# Sequential edits to a nanobody against a DUF4926 domain-containing protein

The only aromatic side chain in this binding site is a phenylalanine on a strand of the target. Around it lie valines and a threonine, and nearby runs a stretch where an arginine, a glycine and two acidic residues follow one another. A binder here must therefore satisfy both a greasy patch and a charged one.

The target is a DUF4926 domain-containing protein from Micrococcales, and the sequence shown may be one domain of it. The binder is a nanobody. Residues are numbered sequentially along each chain as shown, not by an antibody scheme.

Target sequence: MADLQRGDEVIAVQDISVGIFSSVPKGTRGVVTDTSGFFTTQYTVSFENGQKAENVDGNAIRAI

Starting nanobody sequence: QVQLVESGGGLVQAGGSLRLSCAASGATISTFTMTWFRQAPGKEREFVAAVMVSTGFTTYLPSVKGRFTISRDNAKNTVYLQMSSLKPEDTAVYYCGGRNPAEPYSNGRSRYWGQGTQVTVSS

In silico complex, binder last:
């Protein structure tokens, strides 16, 4: 399992909810801007569609 | 082999401006994701800004958004960080990083780093 790092370019491999009425469609590209989490790394990603997704699980994105 | 060399750092008064450069050699960066990081003494390295050079997409650390601008000059194979309205808390060593998305992702091995350039903002 590859660890994503801040600055990595990624693609959403599923739709990602970013609010009650907002989502990042599968296939949207973005950049990892932060990482966190004690046992499981969570990611903050700024996506090209203008959405900032926080607490993204690593299985929702893939490095490109 | 790819090398990244930062320049443009220095001492500047609060409210001032600096332009950092990251010159790349050994590969054309036209498809890279180029990133600026910074590290202040006693702190972890912090993401500052990135550009997907192929598309021009940019993103910023919230505390620098509106003050810093990342840009590219493909003819010079160079990425810039224009820093304005500088504050003492922006004091850090600034590093340029690059990743070629055409290379297979490998834990930590797909990213290139520069040596860093010191930025000091006095009040």
């Amino acid at each position: 399992m590859a660890d994503l790092q801040r600055g990595d370019e990624v693609i959403a491999v599923q739709d990602i909810s970013v609010g009650i009425f907002s989502s990042v469609p599968k296939g949207t590209r973005g950049v990892v801007t932060d990482t966190s989490g004690f046992f499981t790394t969570q990611y903050t990603v700024s996506f090209e569609n203008g959405q900032k997704a926080e607490n993204v699980d690593g299985n929702a994105i893939r490095a490109i | 082999q790819v090398q990244l060399v930062e320049s443009g750092g220095g001492l500047v008064q609060a409210g001032g401006s600096l332009r950092l450069s990251c010159a790349a050699s050994g590969a054309t960066i036209s498809t890279f994701t180029m990133t600026w990081f910074r590290q202040a003494p006693g702190k972890e390295r912090e993401f500052v800004a990135a550009v997907m050079v192929s598309t021009g997409f940019t993103t910023y650390l919230p505390s620098v958004k509106g003050r810093f601008t990342i840009s590219r000059d493909n003819a010079k194979n160079t990425v810039y960080l224009q820093m304005s309205s500088l504050k003492p808390e922006d004091t850090a060593v600034y590093y340029c990083g690059g990743r070629n998305p055409a290379e297979p992702y490998s834990n930590g091995r797909s990213r290139y780093w520069g040596q860093g350039t010191q930025v000091t903002v006095s009040s």

All structures here are models, and every effect on binding is a computed judgement from how a structure prediction model scored the interface, not a measurement.

In the starting design, CDR2 residues Met52, Phe57 and Thr59 covered the target's Val31 and its neighbors, with Phe57 against Phe47. In CDR3, Tyr105 and Arg111 both reached the target's Asp8. Each edit below was made on the best design so far, called the parent.

## N107Y

Asn107 sits in CDR3, where it made only glancing contact with the target's Asp3. The edit replaced it with a large aromatic residue. Against the parent, N107Y was predicted to leave an unchanged binder, and the parent was kept. Tyr107 only grazed the target's Met1. The position probably lies too far out on the rim for added bulk to find a surface.

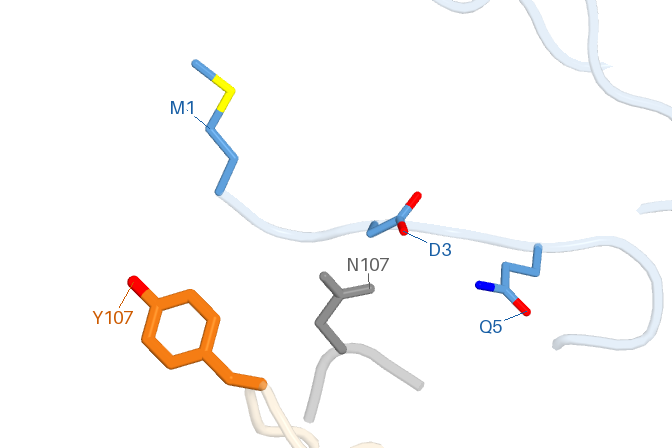
Close-up of N107Y, with the old side chain in gray, the new one in orange and target residues Met1, Asp3 and Gln5 in blue. These views use one predicted model apiece and draw its polar contacts as dashes; only those that persist from model to model count as bonds in the text.

## R111I

Arg111, near the end of CDR3, formed a salt bridge with the target's Asp8; its side chain also hydrogen-bonded to the backbone of Gly7 and lay against that residue. The edit put a hydrophobic isoleucine there. The call for R111I was that predicted binding was down, and the parent stayed in place. The model did not settle on a trustworthy pose, so no new contacts can be read. Isoleucine carries no charge to pair with Asp8, which may account for the loss.

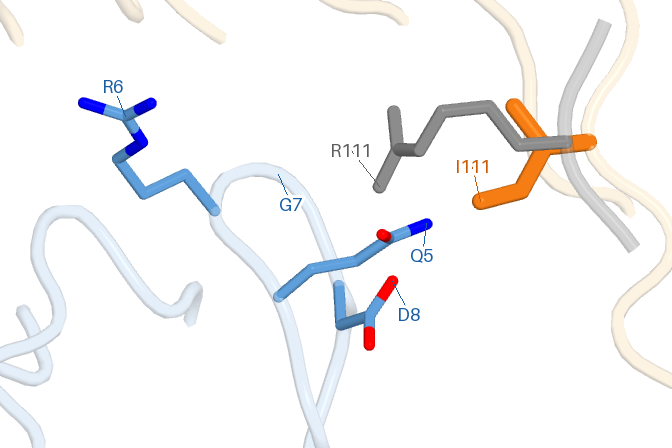
Close-up of R111I, with target residues Gln5, Arg6, Gly7 and Asp8.

## N107D

This edit returned to Asn107 and its slight contact with the target's Asp3, this time introducing a negative charge at similar size. With N107D, the binder likely ranked alongside the parent, which was again retained. Asp107 held no lasting contact with the target. As with tyrosine here, the likely reason is that this side chain contributes little to the interface.

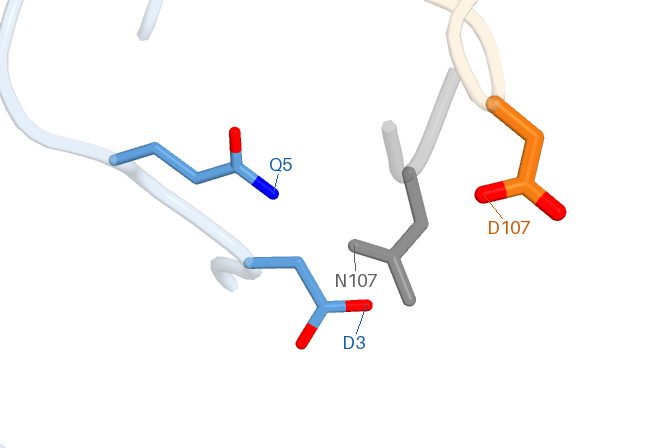
Close-up of N107D, with target residues Asp3 and Gln5.

## S110Y

Ser110, also in CDR3, had no stable contact with the target. The edit exchanged its small side chain for tyrosine. Benchmarked against the parent, the S110Y variant ranked higher for predicted binding and became the new parent. The Tyr110 side chain hydrogen-bonded to the backbone of the target's Gly7 and packed against that glycine.

The whole pose also shifted. Binder Thr33 gained a hydrogen bond to Arg29, and binder Phe47 gained contacts with Gly7 and Val31. In exchange, Thr35 left Gly7, and Phe37 and the backbone of Arg45 left Arg6. Tyrosine's size and polar hydroxyl plausibly helped, but its own share cannot be separated from that of the shift.

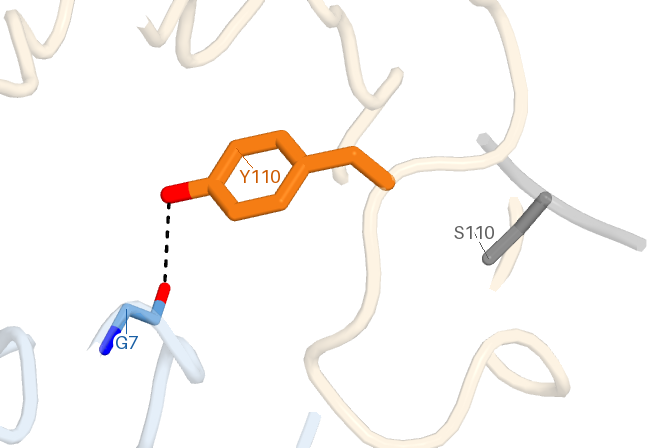
Close-up of S110Y, with the old binder laid onto the new pose and target residue Gly7 shown.

## R109Y

In the new parent, CDR3 residue Arg109 formed a salt bridge with the target's Asp8 and packed against Gln5 and Asp8. The edit swapped it for tyrosine. Against the parent, R109Y was predicted to leave a far poorer binder, and it was not carried forward. No reliable pose emerged, so the fate of Tyr109 is unknown. The simplest inference is that an uncharged side chain could not replace the pairing with Asp8.

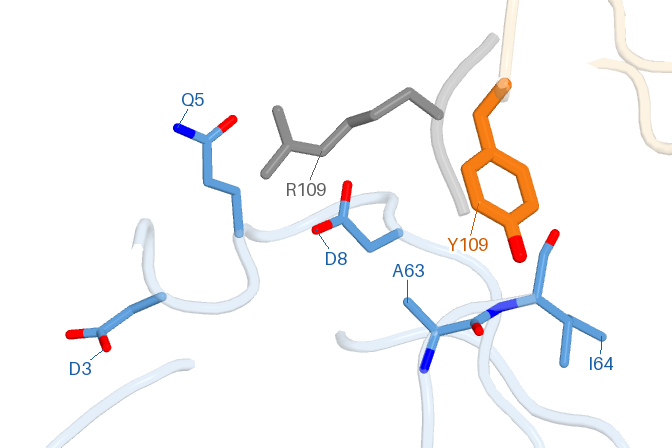
Close-up of R109Y, laid onto the earlier design's pose, with target residues Asp3, Gln5, Asp8, Ala63 and Ile64.

## R109F

The same arginine, with the same contacts to the target's Gln5 and Asp8, was next replaced by phenylalanine. The call for R109F was that predicted binding was down, though by less than with tyrosine, and the parent stood. Phe109 had no steady contact with the target, and the pose moved. Binder Thr35, Phe37 and Phe47 picked up Gly7, Arg6 and Thr33 respectively, while the bond from Thr33 to Arg29 and the contacts of Phe47 with Gly7 and Val31 disappeared. Loss of the positive charge again fits the result; the contacts do not explain why phenylalanine fared less badly than tyrosine.

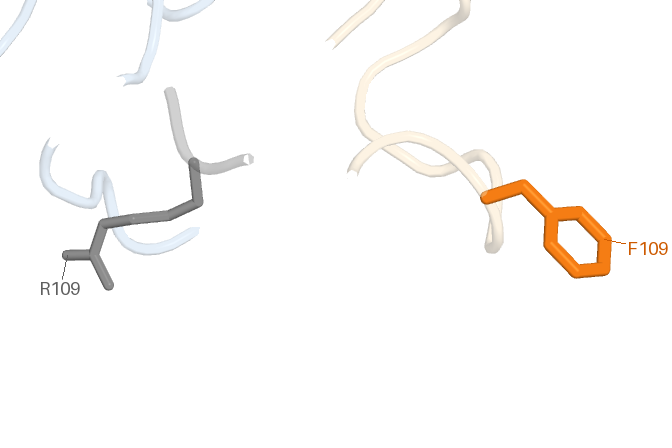
Close-up of R109F, with the old binder laid onto the new pose and no target residue near enough to be drawn.

## F57L

Phe57 in CDR2 lay against the target's Ser46, Phe47 and Glu48. The edit kept the position hydrophobic but made it smaller and non-aromatic. With F57L, the binder likely ranked far below the parent, which was retained. The model gave no dependable pose for Leu57. Leucine offers less surface than phenylalanine and no ring to set against Phe47, which may be what was missed.

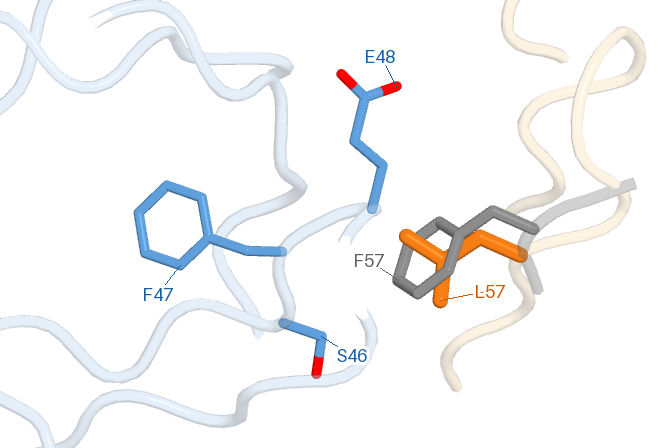
Close-up of F57L, with target residues Ser46, Phe47 and Glu48.

## R109S

Arg109, still paired with the target's Asp8 and packed on Gln5, was now cut back to a small polar serine. Benchmarked against the parent, the R109S variant ranked far lower for predicted binding and was set aside. Once more the pose was too uncertain to interpret. Serine is polar but short and neutral, so the result is consistent with a need for positive charge here.

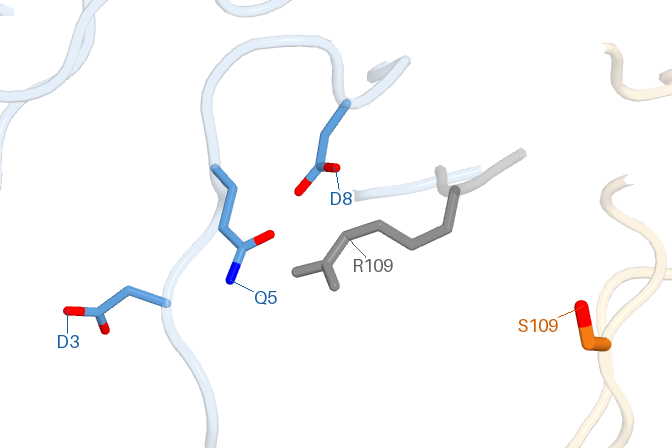
Close-up of R109S, laid onto the earlier design's pose, with target residues Asp3, Gln5 and Asp8.

## T55H

Thr55 in CDR2 had only a marginal contact with the target's Glu48 in the parent. The edit introduced a larger, polar histidine. Against the parent, T55H was predicted to leave a better binder, and it became the new parent. His55 formed a hydrogen bond to Glu48. Elsewhere, Arg99 gained contact with Ile64 while Tyr110 lost its packing on Gly7. A longer polar side chain probably suits the acidic Glu48 better.

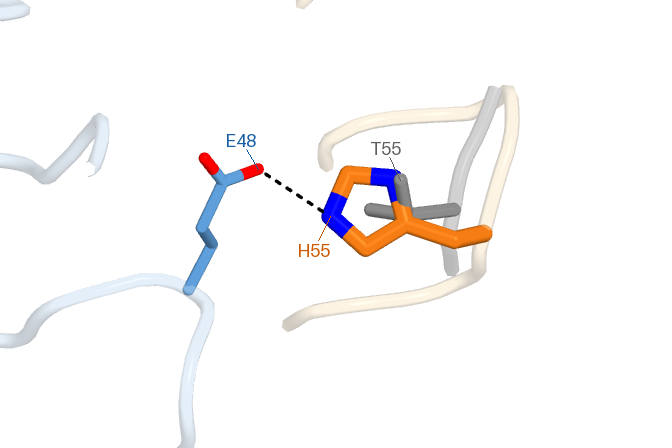
Close-up of T55H, with target residue Glu48.

## T59H

Thr59, at the far end of CDR2, packed against the target's Val31, Thr33 and Ser46 and hydrogen-bonded to Ser46. The edit placed a histidine there. The call for T59H was that predicted binding was sharply down, so the parent was kept. No confident placement of His59 was obtained. Histidine is considerably bulkier than threonine, and crowding is a reasonable guess.

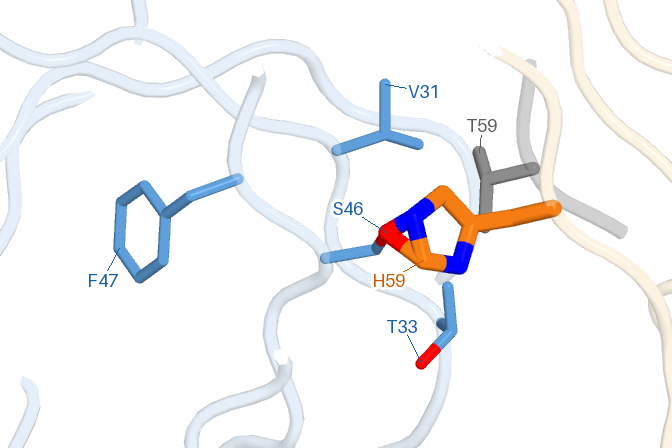
Close-up of T59H, with target residues Val31, Thr33, Ser46 and Phe47.

## Y105G

By this stage, CDR3 residue Tyr105 packed against the target's Ala63 and Ile64. The edit removed its side chain altogether. With Y105G, the binder likely ranked above the parent and replaced it. Gly105 made no steady contact; Tyr110 regained its packing on Gly7, and Arg99 lost its contact with Ile64. These changes do not clearly explain the gain, though they suggest that the tyrosine's bulk was dispensable.

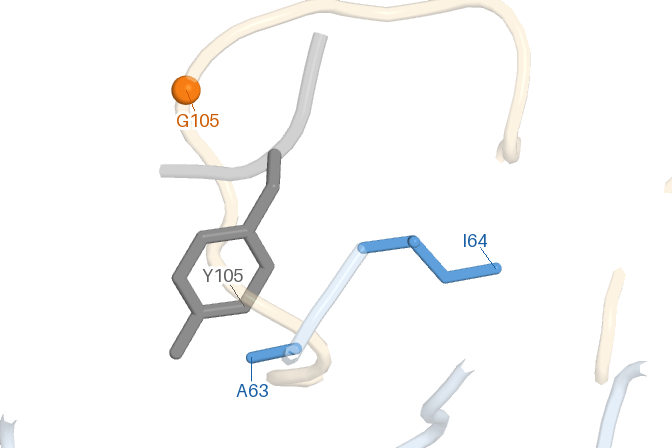
Close-up of Y105G, with target residues Ala63 and Ile64.

## S106Y

Next to that glycine, Ser106 just brushed the target's Ile64. The edit substituted a large aromatic side chain. Benchmarked against the parent, the S106Y variant ranked far lower for predicted binding, and the parent was unchanged. The pose could not be trusted, so no contacts for Tyr106 can be described. The added bulk may not have fitted at this point in the loop.

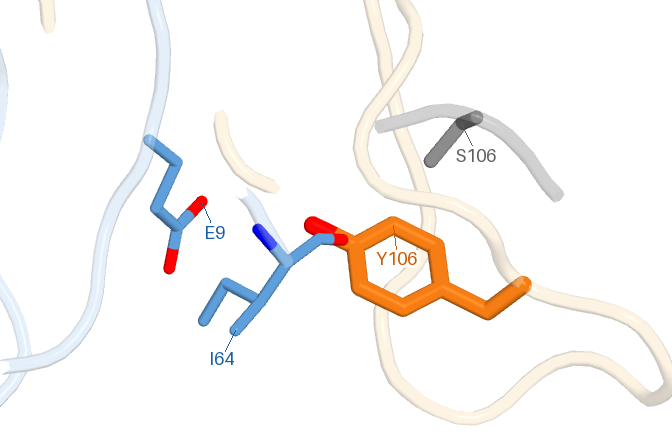
Close-up of S106Y, laid onto the earlier design's pose, with target residues Glu9 and Ile64.

## P101V

Pro101, early in CDR3, touched the target's Arg29 only lightly. The edit replaced it with valine, which is also hydrophobic but lacks proline's ring. Against the parent, P101V was predicted to leave a far poorer binder, and it was dropped. No firm pose resulted. Since the old contact was so slight, the proline may matter more for holding the loop's shape than for touching the target.

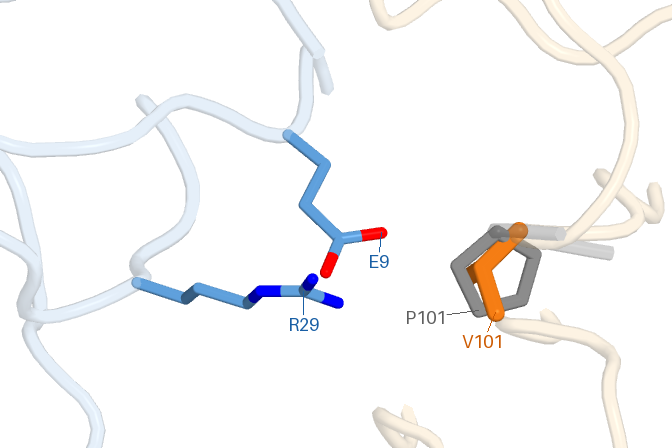
Close-up of P101V, with target residues Glu9 and Arg29.

## T59A

This edit returned to Thr59, which packed on the target's Val31, Thr33 and Ser46 and hydrogen-bonded to Ser46, and trimmed it to alanine. The call for T59A was that predicted binding was up, making it the new parent. Ala59 kept only the contact with Val31. Nearby, binder Ala50 now also packed on Val31, and Leu61 on Arg6. A small side chain may let its neighbors settle closer, which would also fit the poor result with bulky histidine.

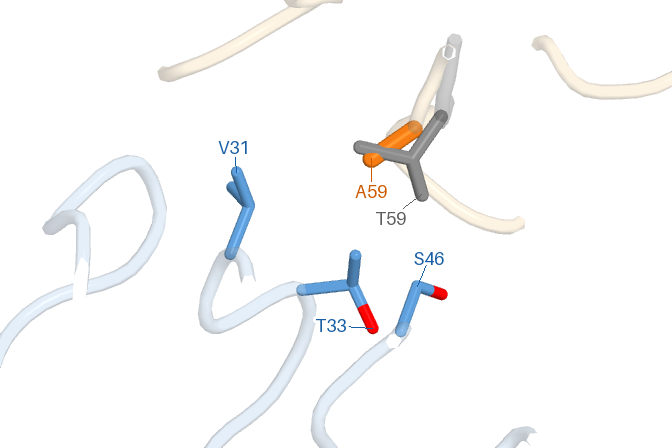
Close-up of T59A, with target residues Val31, Thr33 and Ser46.

## G108A

Gly108 in CDR3 met the target's Glu9 through a hydrogen bond between the two backbones. The edit added a single methyl group. With G108A, the binder likely ranked far below the parent, which was retained. Ala108 packed on Ala63, and its backbone bonded to Ile64 instead of Glu9; Arg99 also lost its packing on Glu9. Even a small side chain seems to have been enough to disturb this approach.

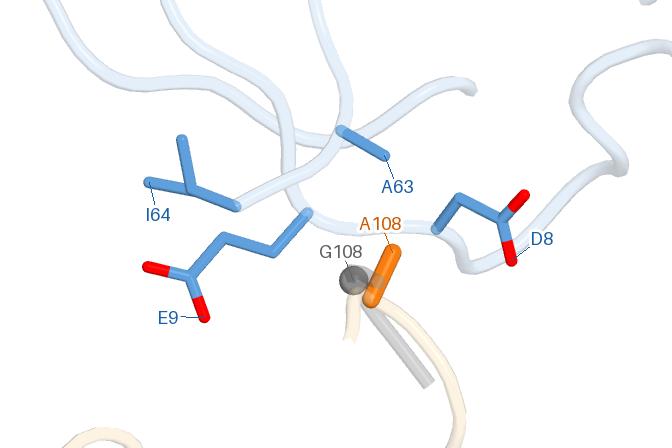
Close-up of G108A, with target residues Asp8, Glu9, Ala63 and Ile64.

## G108K

The same glycine, with its backbone bond to the target's Glu9, was then changed to a long, positively charged lysine. Benchmarked against the parent, the G108K variant ranked far lower for predicted binding and was not adopted. Lys108 found no stable contact, and Arg99 again lost its packing on Glu9. Positive charge near an acidic residue did not compensate, which suggests that any side chain is a burden here.

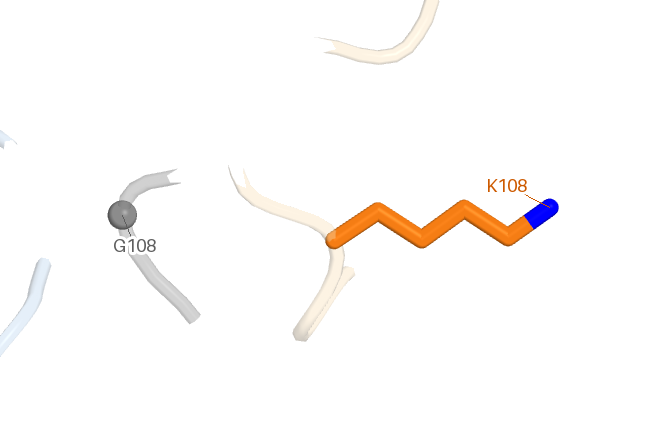
Close-up of G108K, with the old binder laid onto the new pose and no target residue near enough to be drawn.

## A50P

Ala50, at the start of CDR2, packed on the target's Val31. The edit replaced it with the rigid ring of proline. Against the parent, A50P was predicted to leave a far poorer binder, and the parent remained. No credible pose was found for Pro50. Proline restricts the backbone and cannot donate a backbone hydrogen bond, so it may have disturbed the local fold.

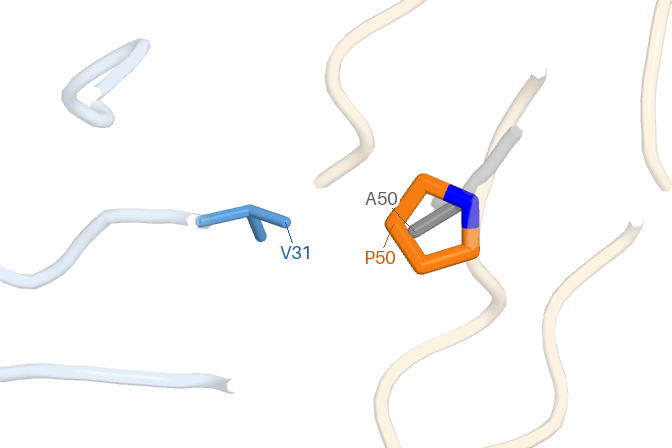
Close-up of A50P, with target residue Val31.

## The final design

The best design overall was the one carrying S110Y/T55H/Y105G/T59A, predicted to bind far better than the starting nanobody. Its modelled interface was confident, though whether it binds in reality is unknown.

Final nanobody sequence: QVQLVESGGGLVQAGGSLRLSCAASGATISTFTMTWFRQAPGKEREFVAAVMVSHGFTAYLPSVKGRFTISRDNAKNTVYLQMSSLKPEDTAVYYCGGRNPAEPGSNGRYRYWGQGTQVTVSS

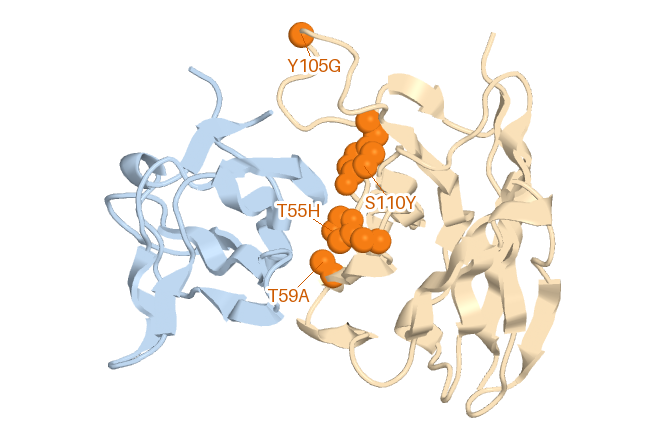
The whole final complex, with the target in pale blue, the binder in pale orange and the side chains that differ from the start as orange spheres.

## What this target wants from a binder

The predictions favor a positive charge opposite the target's Asp8. Arg109 supplied it in the final model, and tyrosine, phenylalanine and serine all did worse there. Arg111 also appeared to matter, although only isoleucine was tried, before the pose shifted. Beside them, tyrosine at 110 was favored for reaching Gly7, with the caution that the pose moved at the same time.

Around the target's Phe47, the predictions favor an aromatic residue at 57, where leucine was much poorer. Position 55 appears to suit a polar side chain long enough to hydrogen-bond to Glu48, as histidine did. Over Val31, small residues look best: alanine beat threonine at 59 while histidine failed, and alanine at 50 should not become proline.

In CDR3, position 108 is best left as glycine, since both alanine and lysine were far worse. Glycine was also preferred to tyrosine at 105, for reasons the contacts leave open. Tyrosine at 106 and valine in place of Pro101 are best avoided, while position 107 seems largely indifferent. Met52, and Arg99 with its salt bridge to Glu9, also line the final interface, but neither was varied, so their importance remains untested.